Engineer: The target is a peptidase A2 domain-containing protein from an Acidobacteriota bacterium.

Target sequence: MAEQLTFDVKHIYPDDVDGITLEVILISGTTSTRTKAKLDCGADHCIFSREVGLKLGIDIESGLPKRMSSLTGTLDTFGHEITIQVAGIALHSVVYFAKHAGLPRNLLGRHGCIRQMFVGLVDYDNTLYLSPYSR

Starting minibinder: GPPIDARAQLARPVDDDADDDDEPTFFVVTVDGRYAEDDPAFQAFVAANKAEARRLRATYLLVPYIRAGGSDRRQVLQYRIDNQ

This is the structural model for those sequences.
């Protein structure tokens, strides 16, 4: 009947930015870097800029190639196994780094992020609730 | 090693993250498998790794591996990606 979910994390996001933005830490091997990404349930994958991948010391083109389509064209990316830390939650993920520079924003998508969590959104309050998925 | 199937690794911020001089080193513990939170062996494993992170002056991160216990680890990772 009624469903109840319990969340480990409550995150307040700014009202004055485009979309729901979170600080994330990406970890590859012995290297980490902090950046920002938009939580985007309309994105199938986590997509980060070429520049972030280079900071991590990643050989970007050695990853799993994936061409992604959007309203503005196609985006060539390469997938790499990455630990994502977001709101204190650590996730094992495959993150796709853009082949070319200039990606306008980093995305936390369904695969590699959202599907690994319980996610509650009360956007009127600028509030995001998160827990690791545990079923 | 511990009875828990896991690995641990230090991860340091990139030198050119100059905006945050106090960004922590992470002690990253990746666990392969599902363990009950109230299992005494798992609780002891977590406590020992938190203590090690403190000794190393690192921030502890527990990373659950998302594999659901299948025999092919690549397929389990792609299963999580393929919208199952």
């Amino acid at each position: 009947m009624a469903e109840q979910l319990t969340f480990d994390v409550k995150h307040i996001y700014p009202d004055d930015v485009d979309g729901i933005t979170l600080e994330v830490i990406l970890i590859s091997g012995t290297t980490s870097t902090r950046t920002k990404a938009k939580l985007d349930c309309g994105a199938d994958h986590c997509i980060f800029s070429r520049e972030v991948g280079l900071k991590l010391g990643i050989d970007i083109e050695s990853g799993l190639p994936k061409r992604m389509s959007s309203l503005t064209g196609t985006l060539d990316t390469f997938g790499h196994e990455i630990t994502i830390q977001v709101a204190g939650i650590a996730l094992h993920s495959v993150v796709y780094f853009a082949k070319h520079a200039g990606l306008p924003r980093n995305l936390l998508g369904r695969h590699g992020c959202i599907r690994q969590m319980f996610v509650g959104l009360v956007d009127y309050d600028n509030t995001l609730y998160l827990s690791p998925y545990s079923r | 090693g511990p009875p828990i199937d896991a690995r641990a690794q230090l991860a340091r911020p990139v030198d050119d993250d100059a905006d945050d001089d106090d960004e922590p080193t992470f002690f990253v513990v990746t666990v392969d498998g599902r363990y009950a939170e109230d299992d005494p062996a798992f609780q002891a494993f977590v406590a020992a790794n938190k203590a090690e992170a403190r000794r190393l002056r690192a921030t502890y991160l527990l990373v659950p591996y998302i594999r659901a216990g299948g025999s092919d680890r690549r397929q389990v990772l792609q299963y999580r990606i393929d919208n199952q």

Analyst: All structures and binding effects here come from prediction, not measurement.

Engineer: Quick sanity check on Glu23→Asp/Asp32→Val in the binder: gain, loss, or wash?

Analyst: A predicted gain, so this becomes the template. Loop residue 23 goes from resting against the target's Arg34 to forming a salt bridge with it, while binder Asp17 loses its bridge to target Lys55. Strand residue 32 stays off the target, though valine generally suits strands better than aspartate. Either change could be responsible.

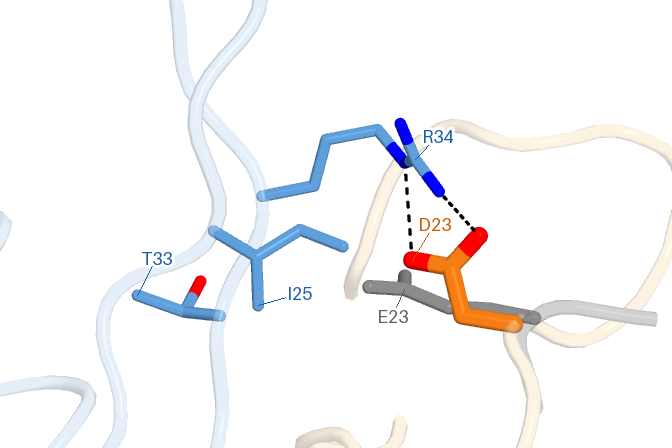
Glu23→Asp near target Ile25, Thr33 and Arg34, with the old side chain gray, the new one orange and target residues blue. These views use one predicted model apiece and draw its polar contacts as dashes; a bond that most other predictions lack is treated as absent in the text.

Engineer: Characterise the binding outcome of Pro13→Ala.

Analyst: Severely impaired in the prediction, with no reliable placement of the binder. This loop proline only grazes target Ser32, so its value may lie in stiffening the backbone between binder Arg12 and Val14, which hydrogen-bond to the target's backbone.

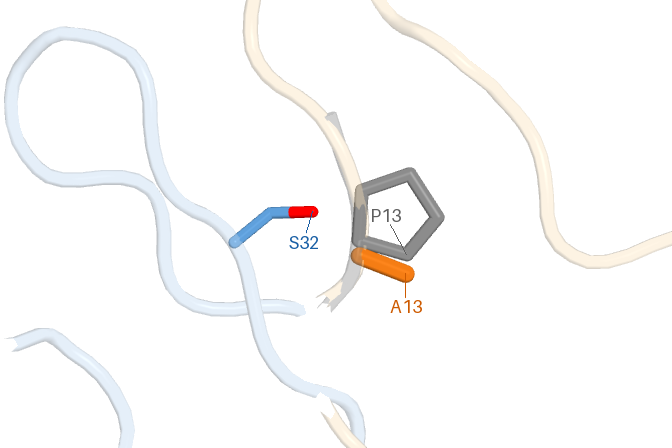
Pro13→Ala beside target Ser32.

Engineer: What is the net effect of Asn49→Ser?

Analyst: Essentially none is predicted, and the template stays. Neither residue at this helix position engages the target. The binder shifts and its Arg80 loses a salt bridge to target Asp8, apparently at little cost.

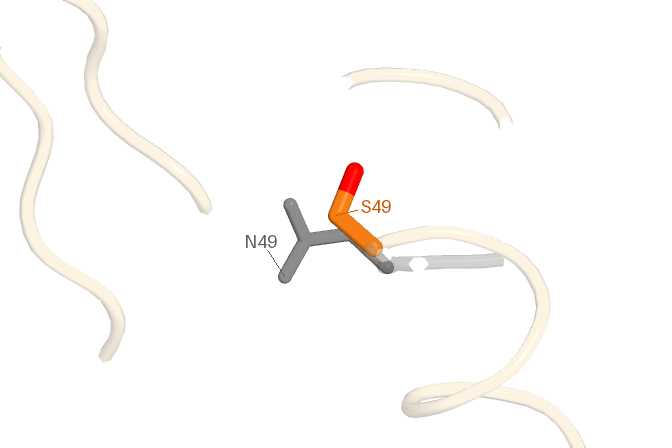
Asn49→Ser, with no target residue near enough to draw.

Engineer: Could Asp21→Pro/Pro64→Ile cost the binder some of its grip?

Analyst: No, the modelled grip tightens, and both changes join the template. Pro64 only brushes the target's Ala90 and His92, whereas isoleucine, a natural strand residue, lies against Thr83 and His92. Loop residue 21 stays clear of the target. The binder also resettles, bringing its Pro24 onto target Ile25 and its Phe26 and Tyr60 onto Gln85, while its Val28, Leu61 and Val63 lose contacts. The credit can't be divided.

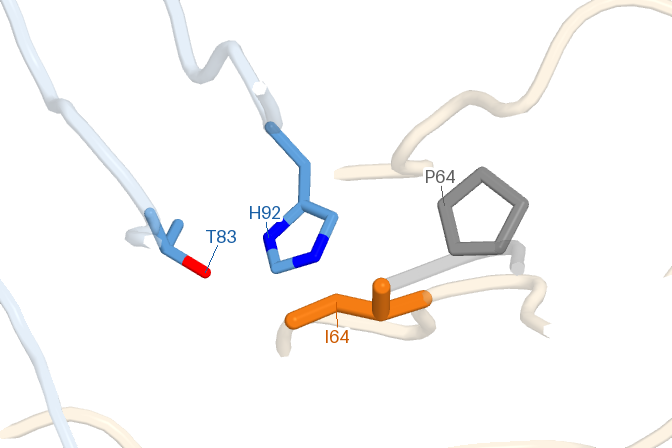
Pro64→Ile by target Thr83 and His92, with the old binder laid onto the new pose.

Engineer: What's Asp23→Glu likely to do to binding?

Analyst: Likely enhance it, so glutamate returns to the template. It keeps the salt bridge to target Arg34, and its longer chain also lies against that arginine. Binder Ala11 and Leu62 gain contact with target Thr31 and Ala90. Val32 may therefore explain the first step's gain, although the background has since changed.

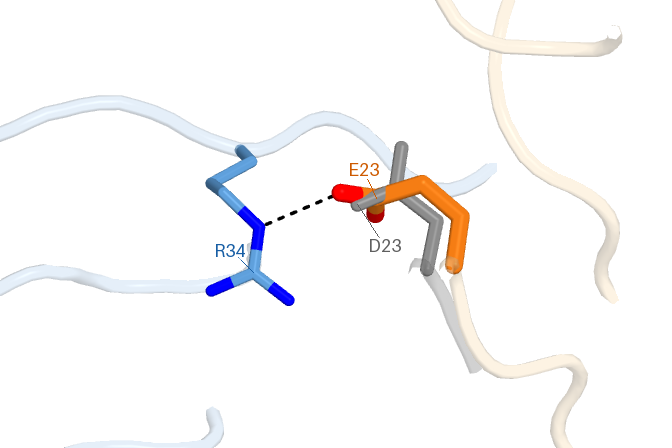
Asp23→Glu beside target Arg34.

Engineer: Leu10→Glu/Phe26→Val: gain, loss, or wash?

Analyst: A large predicted loss, leaving no dependable bound arrangement. The binder's Phe26 spreads from its second strand over target Ile25, Ile27 and Gln85, a patch valine is probably too small to cover. Leu10, on the first strand, only skims target Gly29 and Thr30, but the new charge there could contribute.

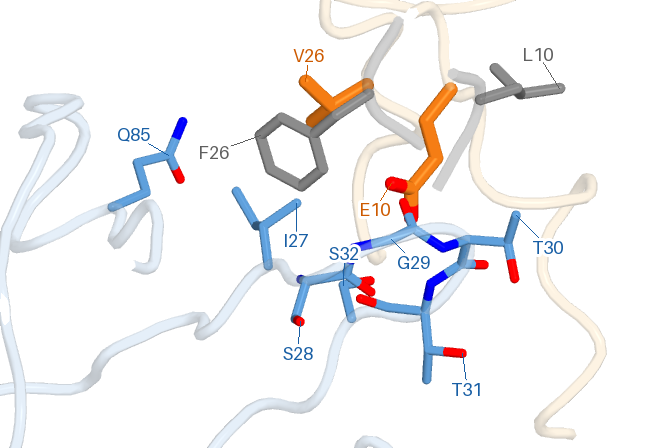
Leu10→Glu/Phe26→Val laid onto the earlier pose, near target Ile27 through Ser32 and Gln85.

Engineer: How would you characterise binding with Leu10→Ala/Val28→Tyr?

Analyst: About unchanged in the model, so neither is kept. Alanine skims the target as leucine does. Tyrosine leans more fully on target Ile27 than valine and hydrogen-bonds to the backbone of Gly29. Binder Arg73 also bonds to target Gln116, but binder Gln9 leaves Gly29, and the extra contacts bring no net benefit.

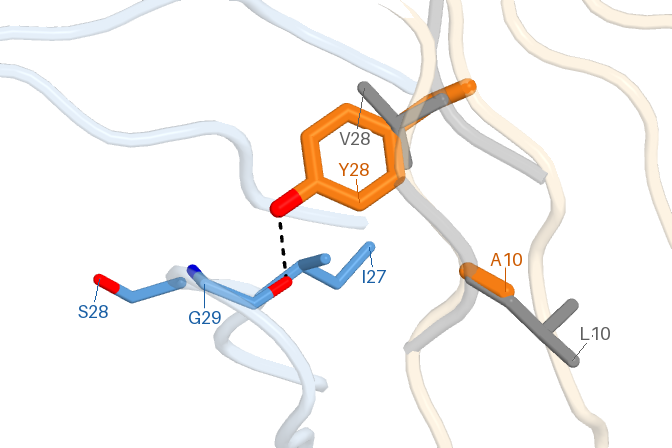
Leu10→Ala/Val28→Tyr near target Ile27, Ser28 and Gly29.

Engineer: What is the net effect of altering the template to Ala11→Tyr/Asp16→Phe?

Analyst: A large net loss is predicted. Ala11 fits against the target's Thr30 and Thr31; tyrosine reaches Ile27, Ser28 and Thr31, and binder Arg12 loses its backbone pairing with Thr30. That suggests the ring pushes the first strand out of position. Phe16 also gives up the loop's salt bridge to target Lys55.

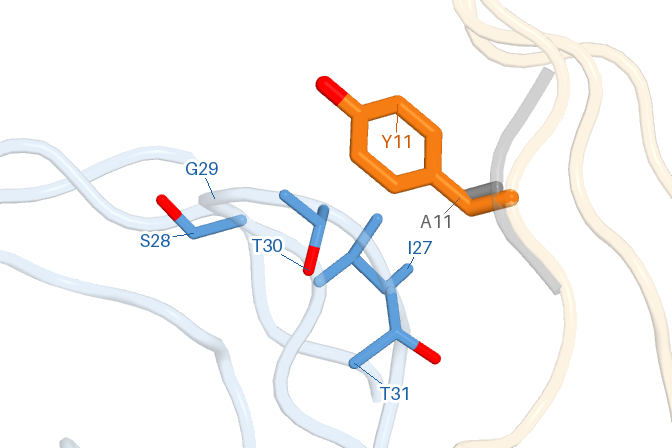
Ala11→Tyr near target Ile27 through Thr31.

Engineer: Could Ile64→Pro/Gln75→Gly loosen the grip?

Analyst: Yes, the predicted grip loosens sharply. Proline surrenders isoleucine's close fit against target His92, the binder shifts, and its Ala11, Asp16 and Pro24 lose contacts. Residue 75 engages the target in neither form, but proline and glycine both tend to destabilise strands, so both may hurt.

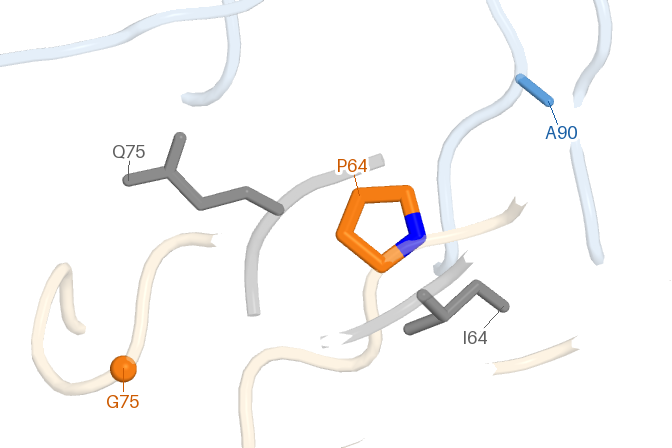
Ile64→Pro/Gln75→Gly near target Ala90, with the old binder laid onto the new pose.

Engineer: What's Phe26→Val likely to do by itself?

Analyst: Likely diminish binding. Valine still reaches target Ile27 but misses Ile25 and Gln85, which supports the need for a broad side chain. The loss is milder than with Leu10→Glu alongside, so that glutamate probably adds harm.

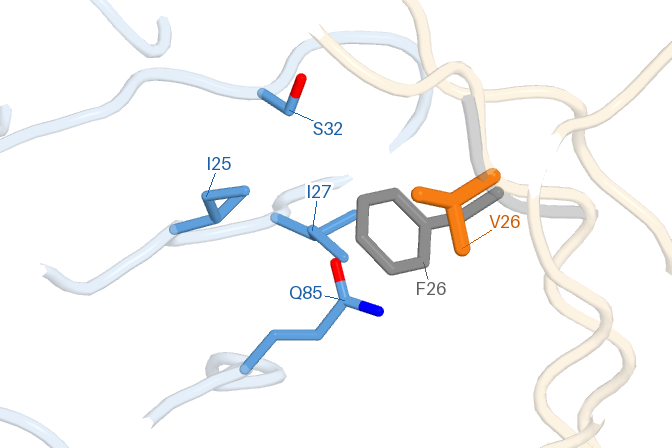
Phe26→Val near target Ile25, Ile27, Ser32 and Gln85.

Engineer: Quick check on Val76→Pro: gain, loss, or wash?

Analyst: A predicted loss. Proline covers the same target residues, Ala90, Leu91 and His92, but lacks a backbone NH and may distort the binder's fourth strand. Nearby, binder Arg74 loses its salt bridge to target Glu81 and its contact with His92, although binder Ile64 gains Thr83.

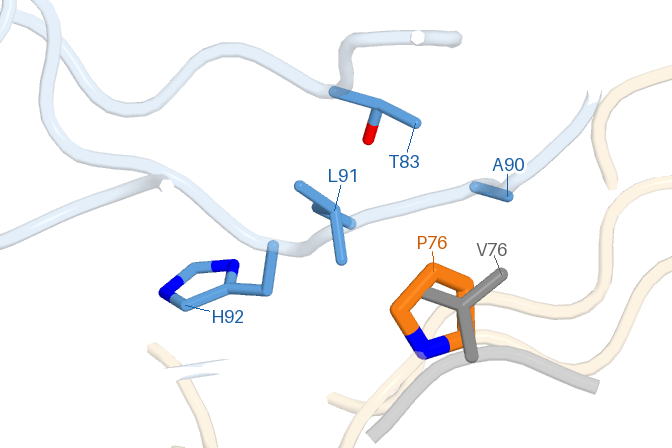
Val76→Pro near target Thr83, Ala90, Leu91 and His92.

Engineer: Characterise the outcome of Leu10→Lys/Arg12→His.

Analyst: Computed binding is about unchanged, and the template stands. Lysine, like leucine, only skims the target. Histidine keeps the hydrogen bonds to target Thr30 and Ser32, which run backbone to backbone and need no particular side chain. Binder Asp16 loses its bridge to target Lys55 without evident penalty.

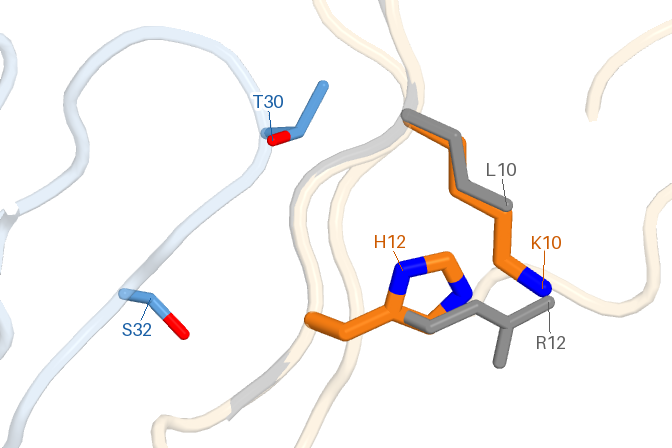
Leu10→Lys/Arg12→His near target Thr30 and Ser32.

Engineer: What is the net effect of Pro13→Gln/Asp16→Ser?

Analyst: A large predicted loss. Gln13 adds a hydrogen bond involving the backbone with target Ser32, but binder Ala11 and Val14 lose contact with target Thr31 and Thr33. Ser16 drops the bridge to target Lys55. Since the previous step tolerates losing that bridge, and Pro13→Ala is damaging alone, the missing proline is the stronger suspect.

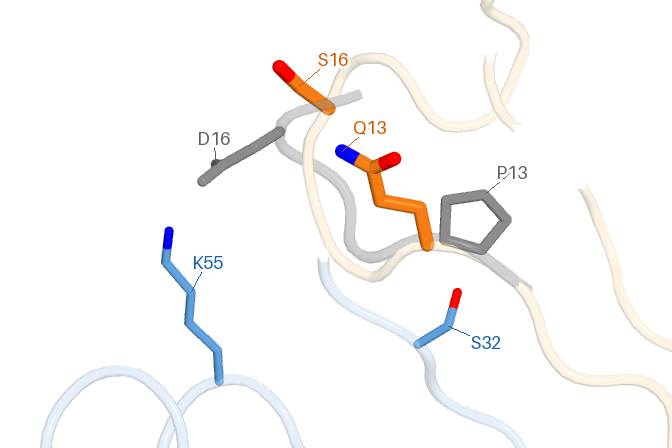
Pro13→Gln/Asp16→Ser near target Ser32 and Lys55.

Engineer: Could Ala11→Lys/Phe26→Lys cost some grip?

Analyst: Yes, the modelled grip loosens drastically, and no convincing complex emerges. One lysine replaces a small residue against the target's Thr30 and Thr31, the other a ring over its Ile25 and Ile27. Crowding and burying charge are plausible causes, but the two changes can't be separated.

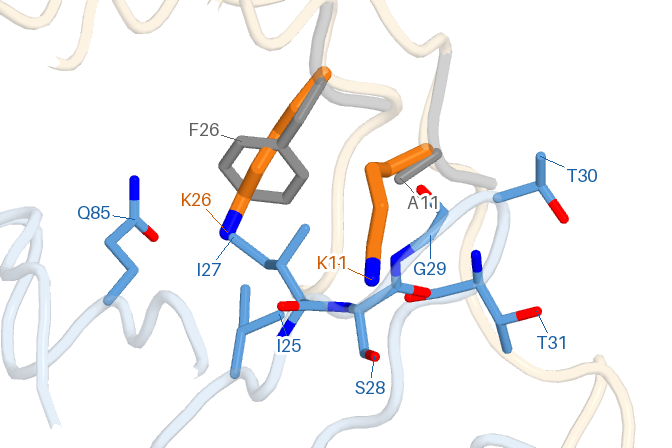
Ala11→Lys/Phe26→Lys laid onto the earlier pose, near target Ile25, Ile27 through Thr31, and Gln85.

Engineer: What's Gln9→Leu/Ala11→Leu likely to do?

Analyst: Likely diminish binding greatly. Leu9 only brushes target Gly29, where glutamine sits closely. Leu11 retains target Thr30 and Thr31 and adds Ile27, yet binder Arg74 comes off target His92. Every enlargement of residue 11 accompanies a large predicted loss, suggesting a tight space, though each comes with a second change.

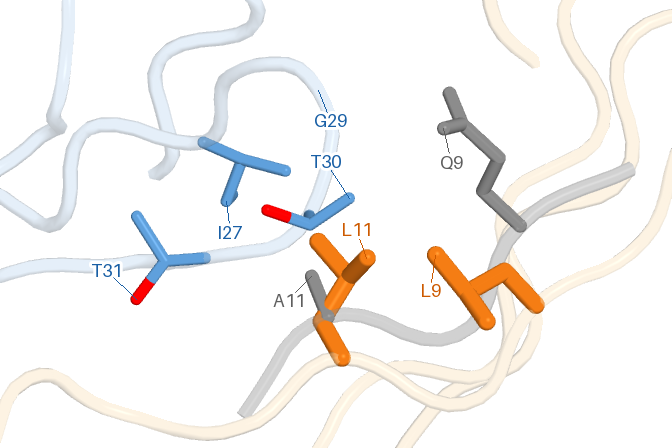
Gln9→Leu/Ala11→Leu near target Ile27, Gly29, Thr30 and Thr31.

Engineer: Glu23→Asp/Ala36→Asp: gain, loss, or wash?

Analyst: A predicted loss. Asp23 keeps the salt bridge to target Arg34 but no longer lies against it, and binder Asp16 parts from target Lys55. Loop residue 36 remains off the target. This fits the earlier preference for glutamate, though Asp36 may contribute.

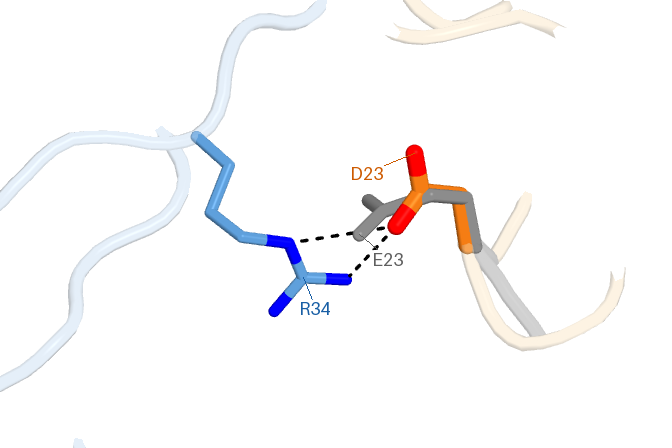
Glu23→Asp beside target Arg34.

Engineer: How does binding come out with Ile64→Leu/Arg74→Met?

Analyst: About the same in the model, so the template stays. Both new side chains still rest against target His92. Methionine forfeits the loop's salt bridge to target Glu81, so covering the histidine may matter more than that charge pair.

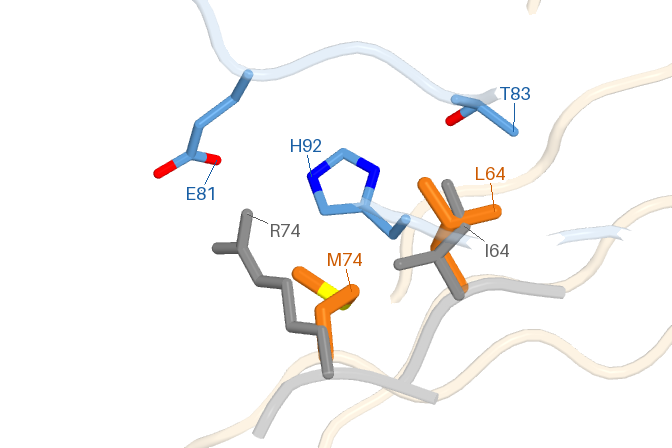
Ile64→Leu/Arg74→Met near target Glu81, Thr83 and His92.

Engineer: What is the net effect of Phe26→Tyr?

Analyst: A predicted net loss. Tyrosine keeps the contacts with target Ile25, Ile27 and Gln85 and even hydrogen-bonds to Gln85. Binder Leu62 leaves target Ala90, but that also happens in neutral steps. The contacts don't explain this result; perhaps the hydroxyl is costly to bury.

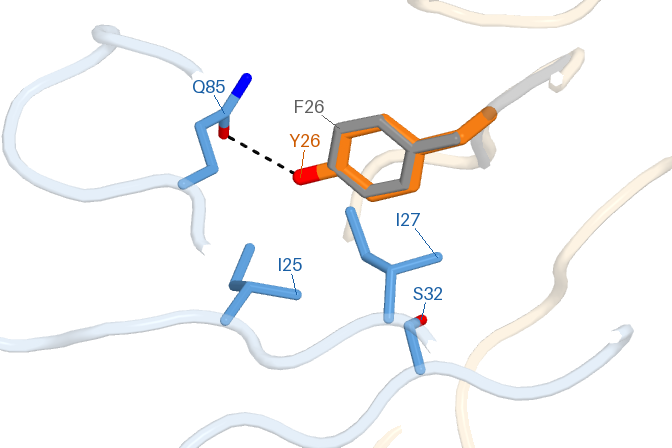
Phe26→Tyr near target Ile25, Ile27, Ser32 and Gln85.

Engineer: Could Arg12→His/Val76→Ala weaken the grip?

Analyst: No, the predicted grip stays about as before, and neither is kept. His12 again preserves the backbone pairing. Ala76 retains target Ala90 while losing Leu91 and His92, which suggests that proline's trouble at this position is backbone geometry.

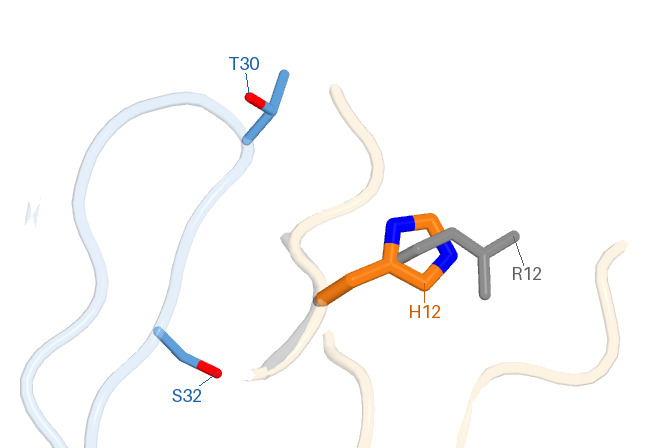
Arg12→His near target Thr30 and Ser32.

Engineer: Which design comes out best overall?

Analyst: The template from the fifth step, predicted to bind far better than the start, with a confidently modelled interface. Its net changes are Asp21→Pro/Asp32→Val/Pro64→Ile.

Final sequence: GPPIDARAQLARPVDDDADDPDEPTFFVVTVVGRYAEDDPAFQAFVAANKAEARRLRATYLLVIYIRAGGSDRRQVLQYRIDNQ

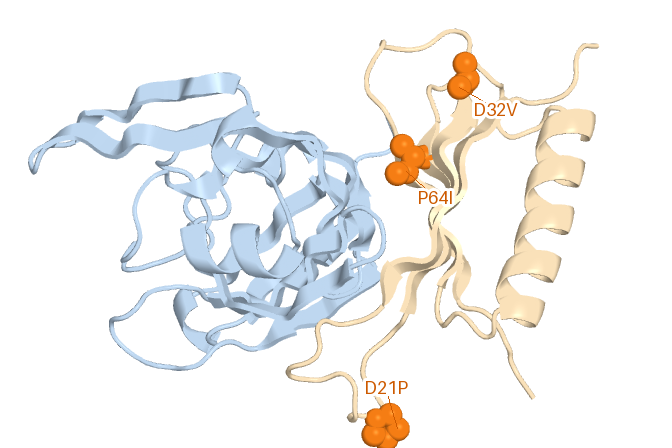
The final complex, with the target pale blue, the binder pale orange and side chains that differ from the start as orange spheres.

Engineer: What does this target want from a binder?

Analyst: The predictions favor backbone pairing with target Thr30 and Ser32 through binder residues 12 and 14, flanking a proline at 13. Residue 11 seems best kept small, while 12 accepts arginine or histidine. They also favor phenylalanine at binder position 26 over the target's Ile25, Ile27 and Gln85, glutamate at 23 against its Arg34, and isoleucine or leucine at 64 against its His92.

Around target Ala90 and His92, binder position 76 tolerates valine or alanine, and 74 arginine or methionine. Binder Gln78, though never varied, hydrogen-bonds to target Gln85 and the backbone of Gly88. The salt bridges to target Lys55 and Glu81 each appear dispensable.

The predictions argue against replacing binder Pro13 or Phe26, putting proline at strand positions 64 or 76, and probably adding bulk at 11 or negative charge at 10.